The target was 4'-phosphopantetheinyl transferase from Prevotella.

Target sequence: MGSSISYPAKDLMLGTLDIALGRDAEKQGEKELLRQMLGYDVSITHNEDGKPFIKGYNISVSHTKGIVAILLSKHLQVGIDIEYYSDRIKKIAKRFLRPDEIYNETPDLLTVWCAKEAVYKLYSEQHLTYQEMKVDVINKRLLNLKTNTWIEFTQSIYSDYILVTCWINK

Starting nanobody binder, numbered sequentially along its chain: DVQLQASGGGSVQAGGSLRLSCVASQNLSRFVQLGWYRQVPGSQRERVALIVKGKLYYAGSVEGRFTISRDNAKNSIYLQMNNLKPEDSAVYYCRAEAVDDYWGQGTQVTVSS

Predicted structure:
């Protein structure tokens, strides 16, 4: 069982944990990873939109085939998304691409998808649509068209996964 | 800390060839994505070629003329550029990505008519 905990910046804690497949494994993995990150058990609750909450921290959670990821901060708003590396992303590309986002290869499409999912979680109260976000893959930034502001994101590329994190001051 | 040293740029007439090299300070096997990018002053940087998990990707404007390759023994990434055109003139940058993301310092390619 592989896990990793790192500190990408001040007031940020990033954790990943290898998990078995299935919804029960995902729920148990989230709980176990959070316990490893904090040093104690904590309950995760969700609001009407499905956003996770824990006492004392801002949290973002994502999982994909075989792995769960959590980003925590005491003060920063956070967003995270982790995606299994697969050409299947091409089948859903029309769903999330804007007409002015000219990307057609799997590496770029995964970055666009992953970044939009992470930023959606970061700004959950805005209920951003895929069309309200424009991704600059090379420069690792996303334009929020609802507010006309850029947000930078961090991307890590693993052998089987791509991970995107983002954060802002409130 | 990883350093990427790009070289091999220069001036060449249209129709000519150049081979760019990028030497990494660490073993290339630690990276998942390896690529070459270019930038013309006043424009956004664009991806020219990419190696990801053994698959090769090329920009449409260079497909069939450019070849990206790697030599793990020399910790080097190459871009062979054939049939060069004036619109290929740019600063070319190598890039290596995994958990972290590294860029080379760039090498100038100038193609005259």
């Amino acid at each position: 069982m592989g896990s990793s905990i790192s500190y990408p910046a001040k007031d940020l804690m990033l954790g990943t944990l290898d998990i078995a497949l299935g919804r029960d494994a995902e729920k148990q993995g989230e709980k176990e990873l959070l316990r490893q990150m904090l040093g104690y058990d904590v309950s995760i609750t969700h609001n009407e939109d499905g956003k996770p909450f824990i006492k004392g921290y801002n949290i973002s959670v994502s999982h994909t085939k075989g792995i769960v990821a959590i980003l925590l901060s005491k003060h920063l708003q956070v967003g995270i998304d982790i995606e299994y590396y697969s050409d299947r992303i091409k089948k859903i590309a029309k769903r999330f691409l804007r007409p002015d986002e000219i990307y057609n290869e799997t590496p770029d499409l995964l970055t666009v998808w992953c970044a939009k999912e992470a930023v959606y979680k970061l700004y959950s109260e805005q209920h951003l649509t895929y069309q309200e976000m424009k991704v600059d893959v090379i420069n690792k930034r996303l334009l929020n068209l609802k507010t006309n502001t850029w947000i930078e994101f961090t991307q890590s590329i693993y052998s089987d996964y791509i991970l995107v994190t983002c954060w802002i001051n409130k | 800390d990883v350093q990427l040293q790009a070289s091999g740029g220069g001036s060449v007439q249209a129709g000519g060839s150049l081979r760019l090299s990028c030497v990494a300070s660490q073993n290339l096997s630690r990276f998942v994505q390896l690529g070459w990018y270019r930038q013309v002053p006043g424009s956004q940087r664009e991806r020219v070629a990419l190696i990801v998990k053994g698959k090769l990707y090329y920009a449409g404007s260079v497909e069939g003329r450019f070849t990206i390759s790697r030599d793990n023994a020399k910790n080097s990434i190459y871009l062979q550029m054939n049939n060069l055109k004036p619109e290929d003139s740019a600063v070319y940058y190598c890039r290596a990505e995994a958990v972290d993301d590294y860029w080379g310092q760039g090498t100038q390619v100038t193609v005259s008519s």

Every structure and every verdict on binding that follows was computed rather than measured.

The A98F form of the binder was predicted to grip the target less tightly than the starting design. Position 98, in CDR3, formed a backbone-to-backbone hydrogen bond with target strand residue I157. Phenylalanine kept that bond but added no contact, and the binder's K53 lost its salt bridge to target D160. The ring may have been bulk that this site could not use.

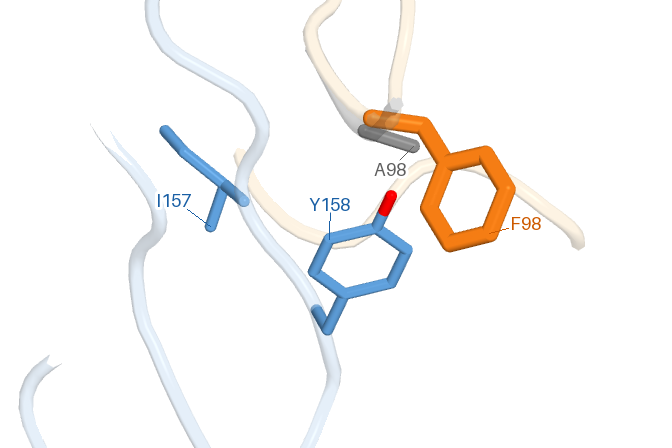
A98F beside target I157 and Y158, with the old side chain gray, the new one orange and target residues blue. Throughout, dashed lines are the polar contacts of just the one model drawn; the description keeps to bonds found in a majority of the models.

When V52Y was applied, predicted binding stayed about the same. In CDR2, valine rested against target Y85, while tyrosine also reached P107 and I157. The wider contact brought no clear benefit, and the starting design remained the current lead.

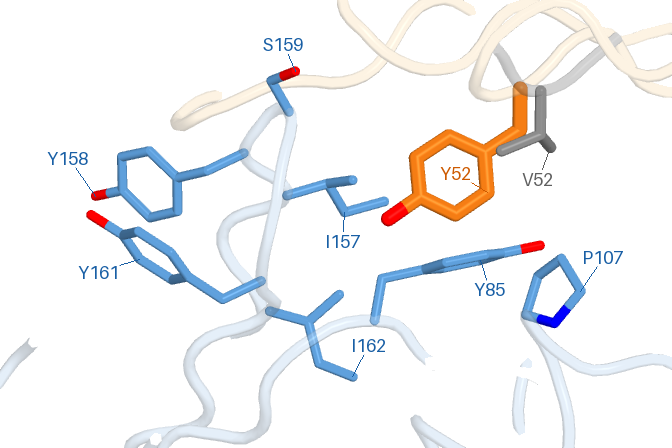
V52Y among target residues including Y85, P107 and I157.

The way I read the prediction, V52M was a non-event for binding. The flexible methionine touched target Y85 and P107, but the binder's V99 lost a backbone hydrogen bond to target S156, while its E97 gained polar contacts. These changes may have offset one another.

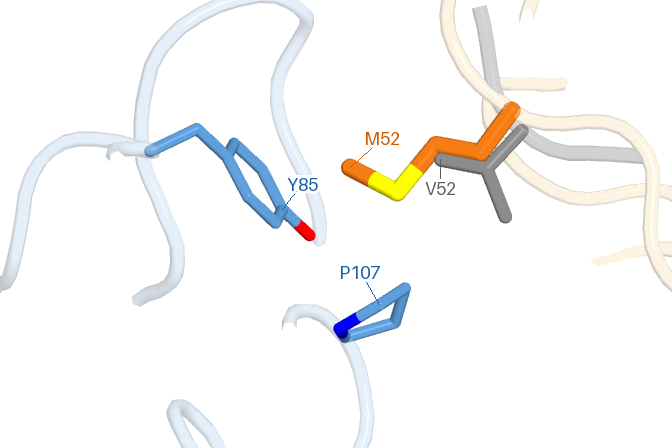
V52M with target Y85 and P107.

Variant Y57F was modelled as a weaker binder. Either ring at this CDR2 position lay against target E105 and P107, so removing the hydroxyl cost no direct contact. The losses were nearby, between binder V52 and target Y85 and between binder K53 and target D160, perhaps because the loop settled differently.

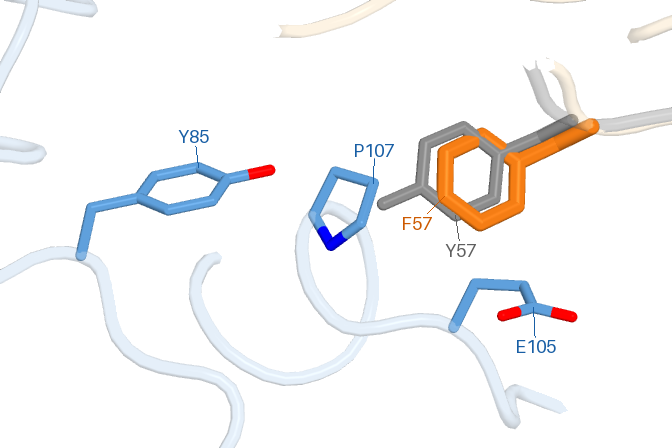
Y57F with target Y85, E105 and P107.

D100G was a predicted gain for binding and became the current lead. Neither residue at this CDR3 position touched the target steadily. However, the binder's Q33 gained a hydrogen bond to target Y85 and its V52 reached P107, although V99 lost its bond to S156. Glycine removes a charge and frees the backbone, which may have helped the binder seat itself.

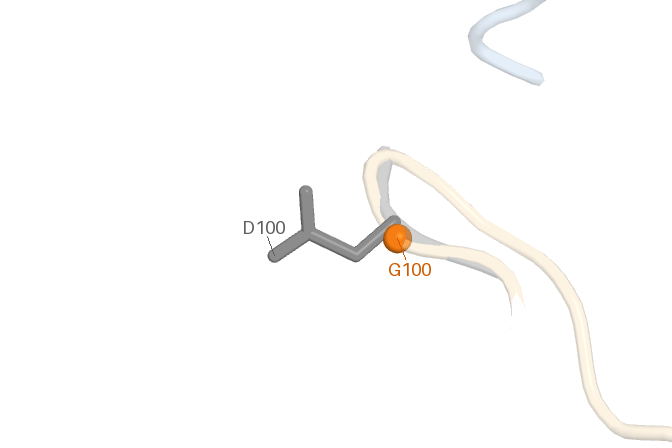
D100G, with no target residue near enough to be drawn.

The Y57F form of this lead was expected to grip the target about as tightly. The ring again met target E105 and P107, while binder Q33 lost its hydrogen bond to Y85. The hydroxyl's value thus seemed to depend on the surrounding sequence, and tyrosine stayed.

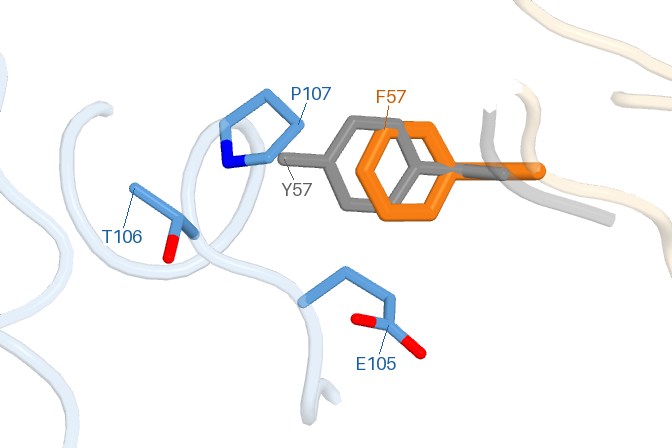
Y57F with target E105, T106 and P107.

When V52A was applied, predicted binding strengthened, making this mutant the current lead. Alanine only grazed target Y85 and P107, where valine had sat firmly. Meanwhile, binder E97 gained a hydrogen bond to target Q155, and V99 recovered its bond to S156. The benefit may have come through CDR3, since the contacts at 52 did not explain it.

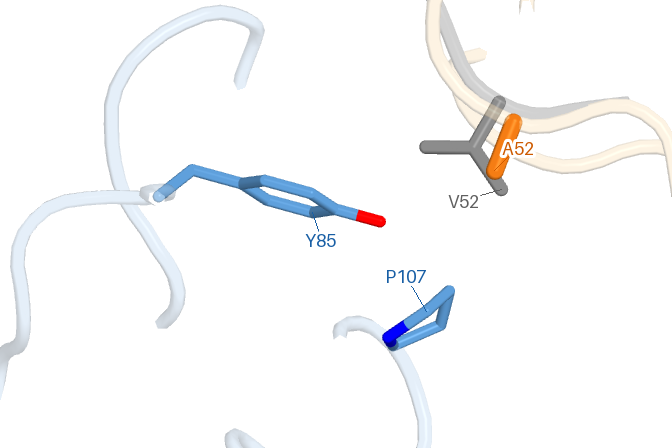
V52A with target Y85 and P107.

As I read the model, L28I made no real difference to binding. Neither isomer at this CDR1 position had a steady contact with the target, and leucine was retained.

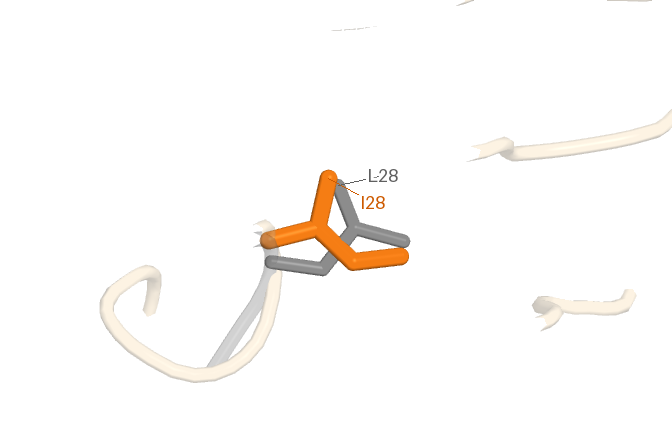
L28I, with no target residue within drawing range.

The variant combining V32N, A52F, K53V and A98G behaved as an improved binder in the prediction and became the current lead. In CDR1, N32 kept valine's contacts with target I157 and Y158 and added a hydrogen bond to the I157 backbone. F52 lay against target Y85, P107 and L110, a hydrophobic patch well suited to an aromatic ring. V53 stayed on Y85 but gave up lysine's hydrogen bond to the target's S159 backbone, and G98 preserved the backbone pairing with I157. Hydrogen bonds to target Y85, Q155 and S156 were lost elsewhere. Because the substitutions arrived together, none could be credited alone.

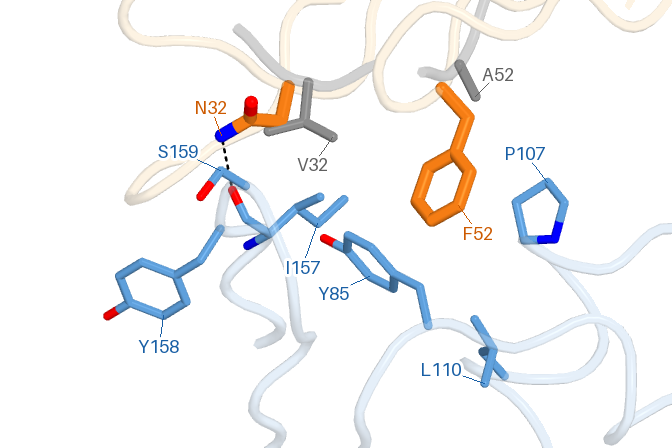
V32N and A52F with target Y85, P107, L110, I157, Y158 and S159.

N32L was roughly binding-neutral in the model. Leucine could not donate asparagine's hydrogen bond to target I157 and lay against Y158 and S159 instead. Nonpolar contact may have made up the difference, but the current lead kept N32.

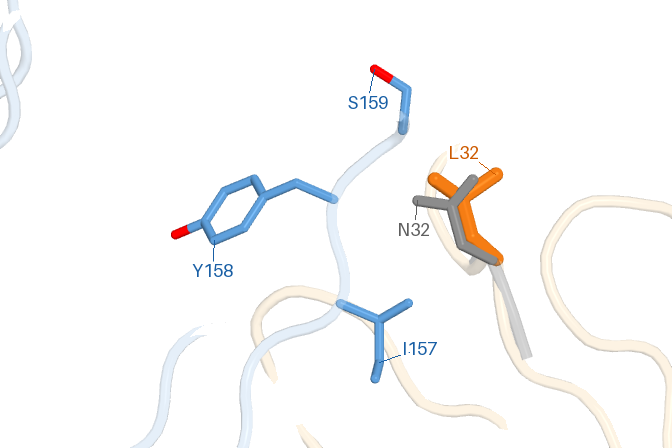
N32L beside target I157, Y158 and S159.

The N32S form was predicted to hold the target about as tightly as the current lead. Serine touched target I157 and hydrogen-bonded to the backbone of Y158 instead. The particular bond made by asparagine therefore appeared replaceable.

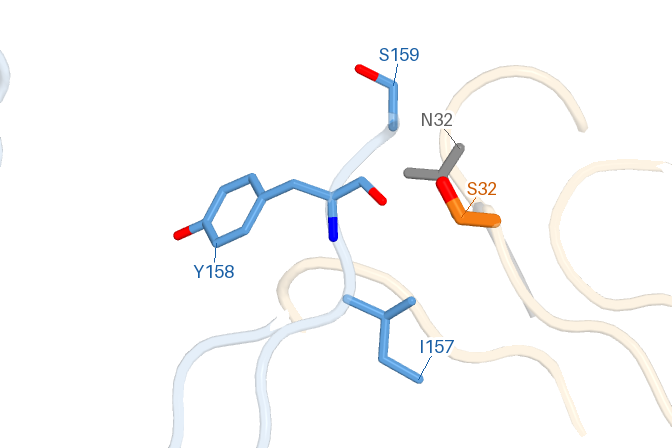
N32S beside target I157, Y158 and S159.

When N32H, L50I, E97Y and D101F were applied together, predicted binding weakened sharply. No reliable bound arrangement emerged, so the new contacts could not be read. In the current lead, N32 and E97 met target I157, E97 formed a salt bridge with K140, L50 in CDR2 touched P107, and D101 in CDR3 brushed K140. Replacing both acids near that lysine with aromatic rings was a plausible cause, though no substitution was isolated.

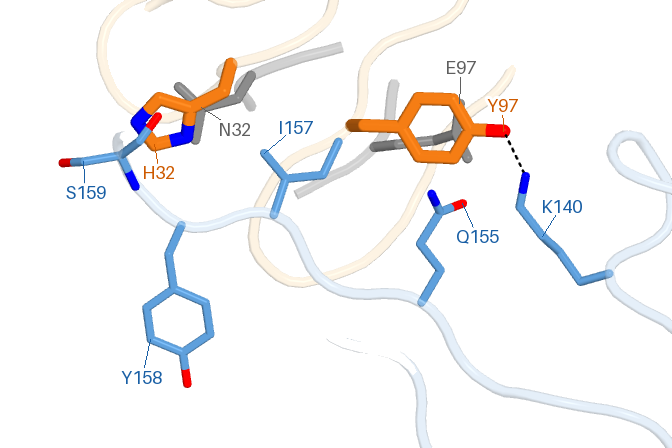
E97Y and N32H with target K140, Q155, I157, Y158 and S159.

To my eye, the prediction made V53I a non-event. The slightly longer CDR2 side chain kept its contact with target Y85 and also reached S159, without a clear gain. Valine stayed.

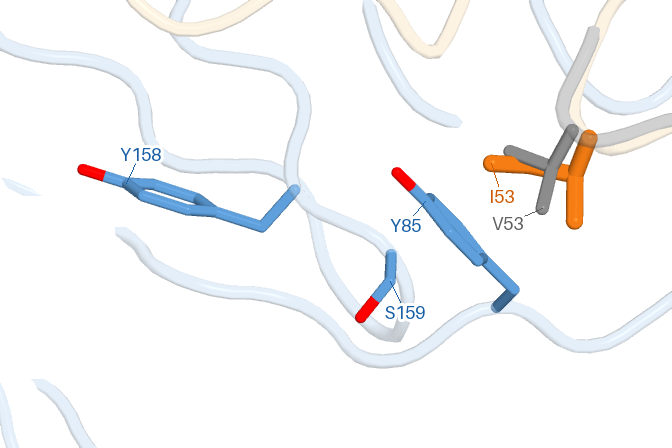
V53I with target Y85, Y158 and S159.

Variant K55V was modelled as about equivalent to the current lead. Lysine in CDR2 formed a salt bridge with target D87, whereas valine made no steady contact. The pair apparently contributed little, as is common when water can solvate both charges. The substitution was not kept.

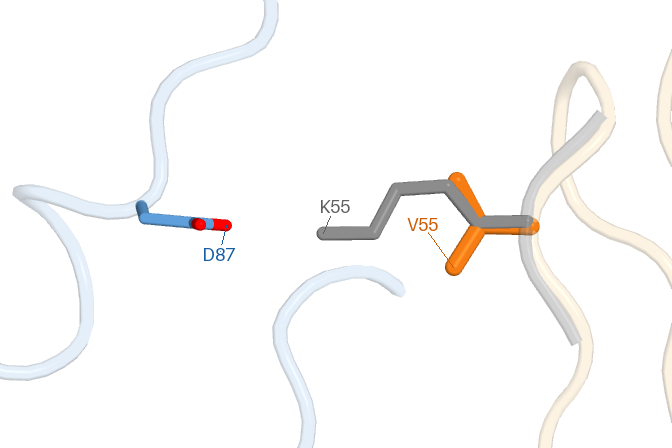
K55V with target D87.

R95F was a large predicted loss for binding. Arginine, at the base of CDR3, hydrogen-bonded to the backbone of target I138 despite lying near the positive K140. Phenylalanine could make no such bond and only skimmed K140. Removing the like charge and gaining a salt bridge from binder D101 to K140 did not compensate, suggesting that arginine's backbone bond was an important anchor.

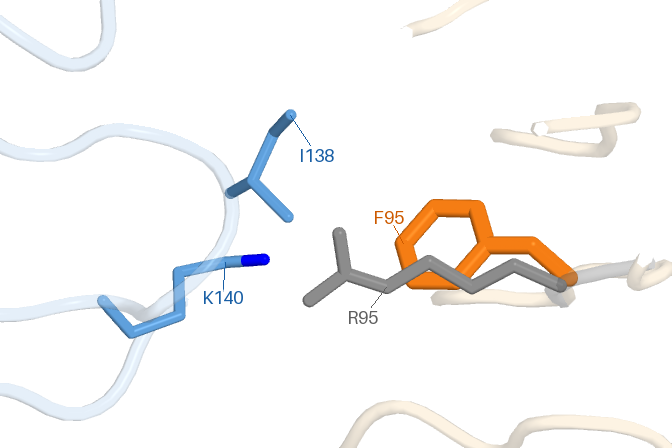
R95F with target I138 and K140.

The form carrying N32L, L50V, F52M and Y57F was predicted to grip the target far less tightly. The binder shifted position, and its G98 lost the backbone bond to target I157. L32 only brushed target S156 and I157, V50 lost P107, and M52 touched P107 and I157 but not Y85 or L110. F57 stayed against E105 and P107. N32L alone had been tolerated in this lead, so trimming several side chains around P107 may have unseated the binder, though the blame could not be divided.

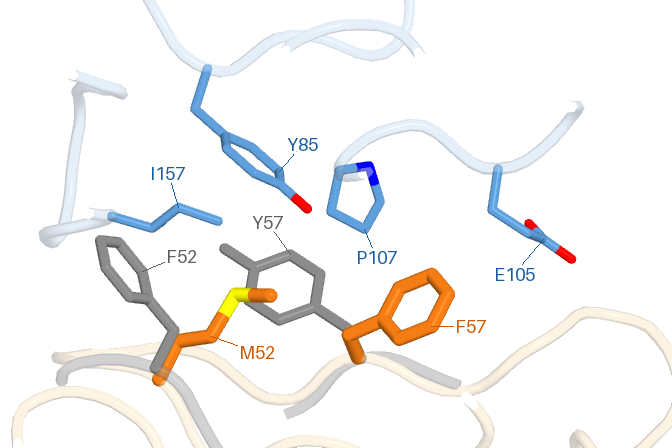
F52M and Y57F with target Y85, E105, P107 and I157, the old binder overlaid on the new pose.

The best design overall carried V32N, A52F, K53V, A98G and D100G. It was predicted to bind far better than the start, with a confidently modelled interface.

Final binder: DVQLQASGGGSVQAGGSLRLSCVASQNLSRFNQLGWYRQVPGSQRERVALIFVGKLYYAGSVEGRFTISRDNAKNSIYLQMNNLKPEDSAVYYCRAEGVGDYWGQGTQVTVSS

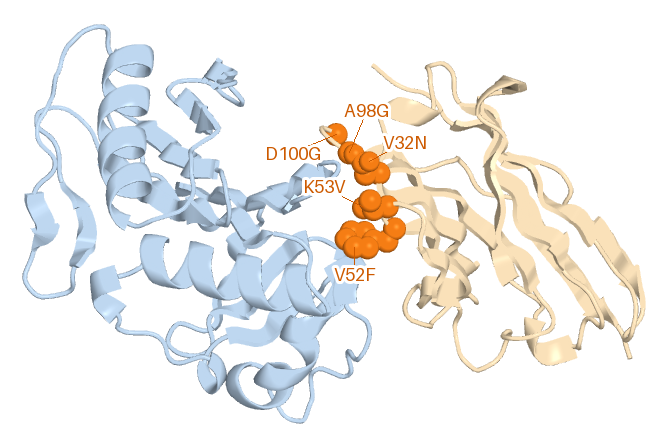
The whole final complex, with the target pale blue, the binder pale orange and side chains that differ from the start as orange spheres.

The predictions favored a binder that engaged the target's backbone, through arginine at 95 bonding to I138 and a small residue at 98 pairing with I157. Binder N32, Q33, E97 and V99 lined the target's I157 and Y158, with serine or leucine also acceptable at 32, and glycine was preferred to aspartate at 100. Around target Y85 and P107, the favored design used leucine at 50, a branched hydrophobic residue at 53 and tyrosine at 57. It had phenylalanine at 52, although size alone did not predict success there.

Framework residues Y37 and W103 covered target I138, while binder R47 and E97 paired with target D108 and K140. The value of those contacts was not tested singly, and the salt bridge from binder K55 appeared dispensable. The predictions argued against phenylalanine at 95 or 98 and, more tentatively, against replacing both acids near K140 or shrinking several side chains around P107 at once.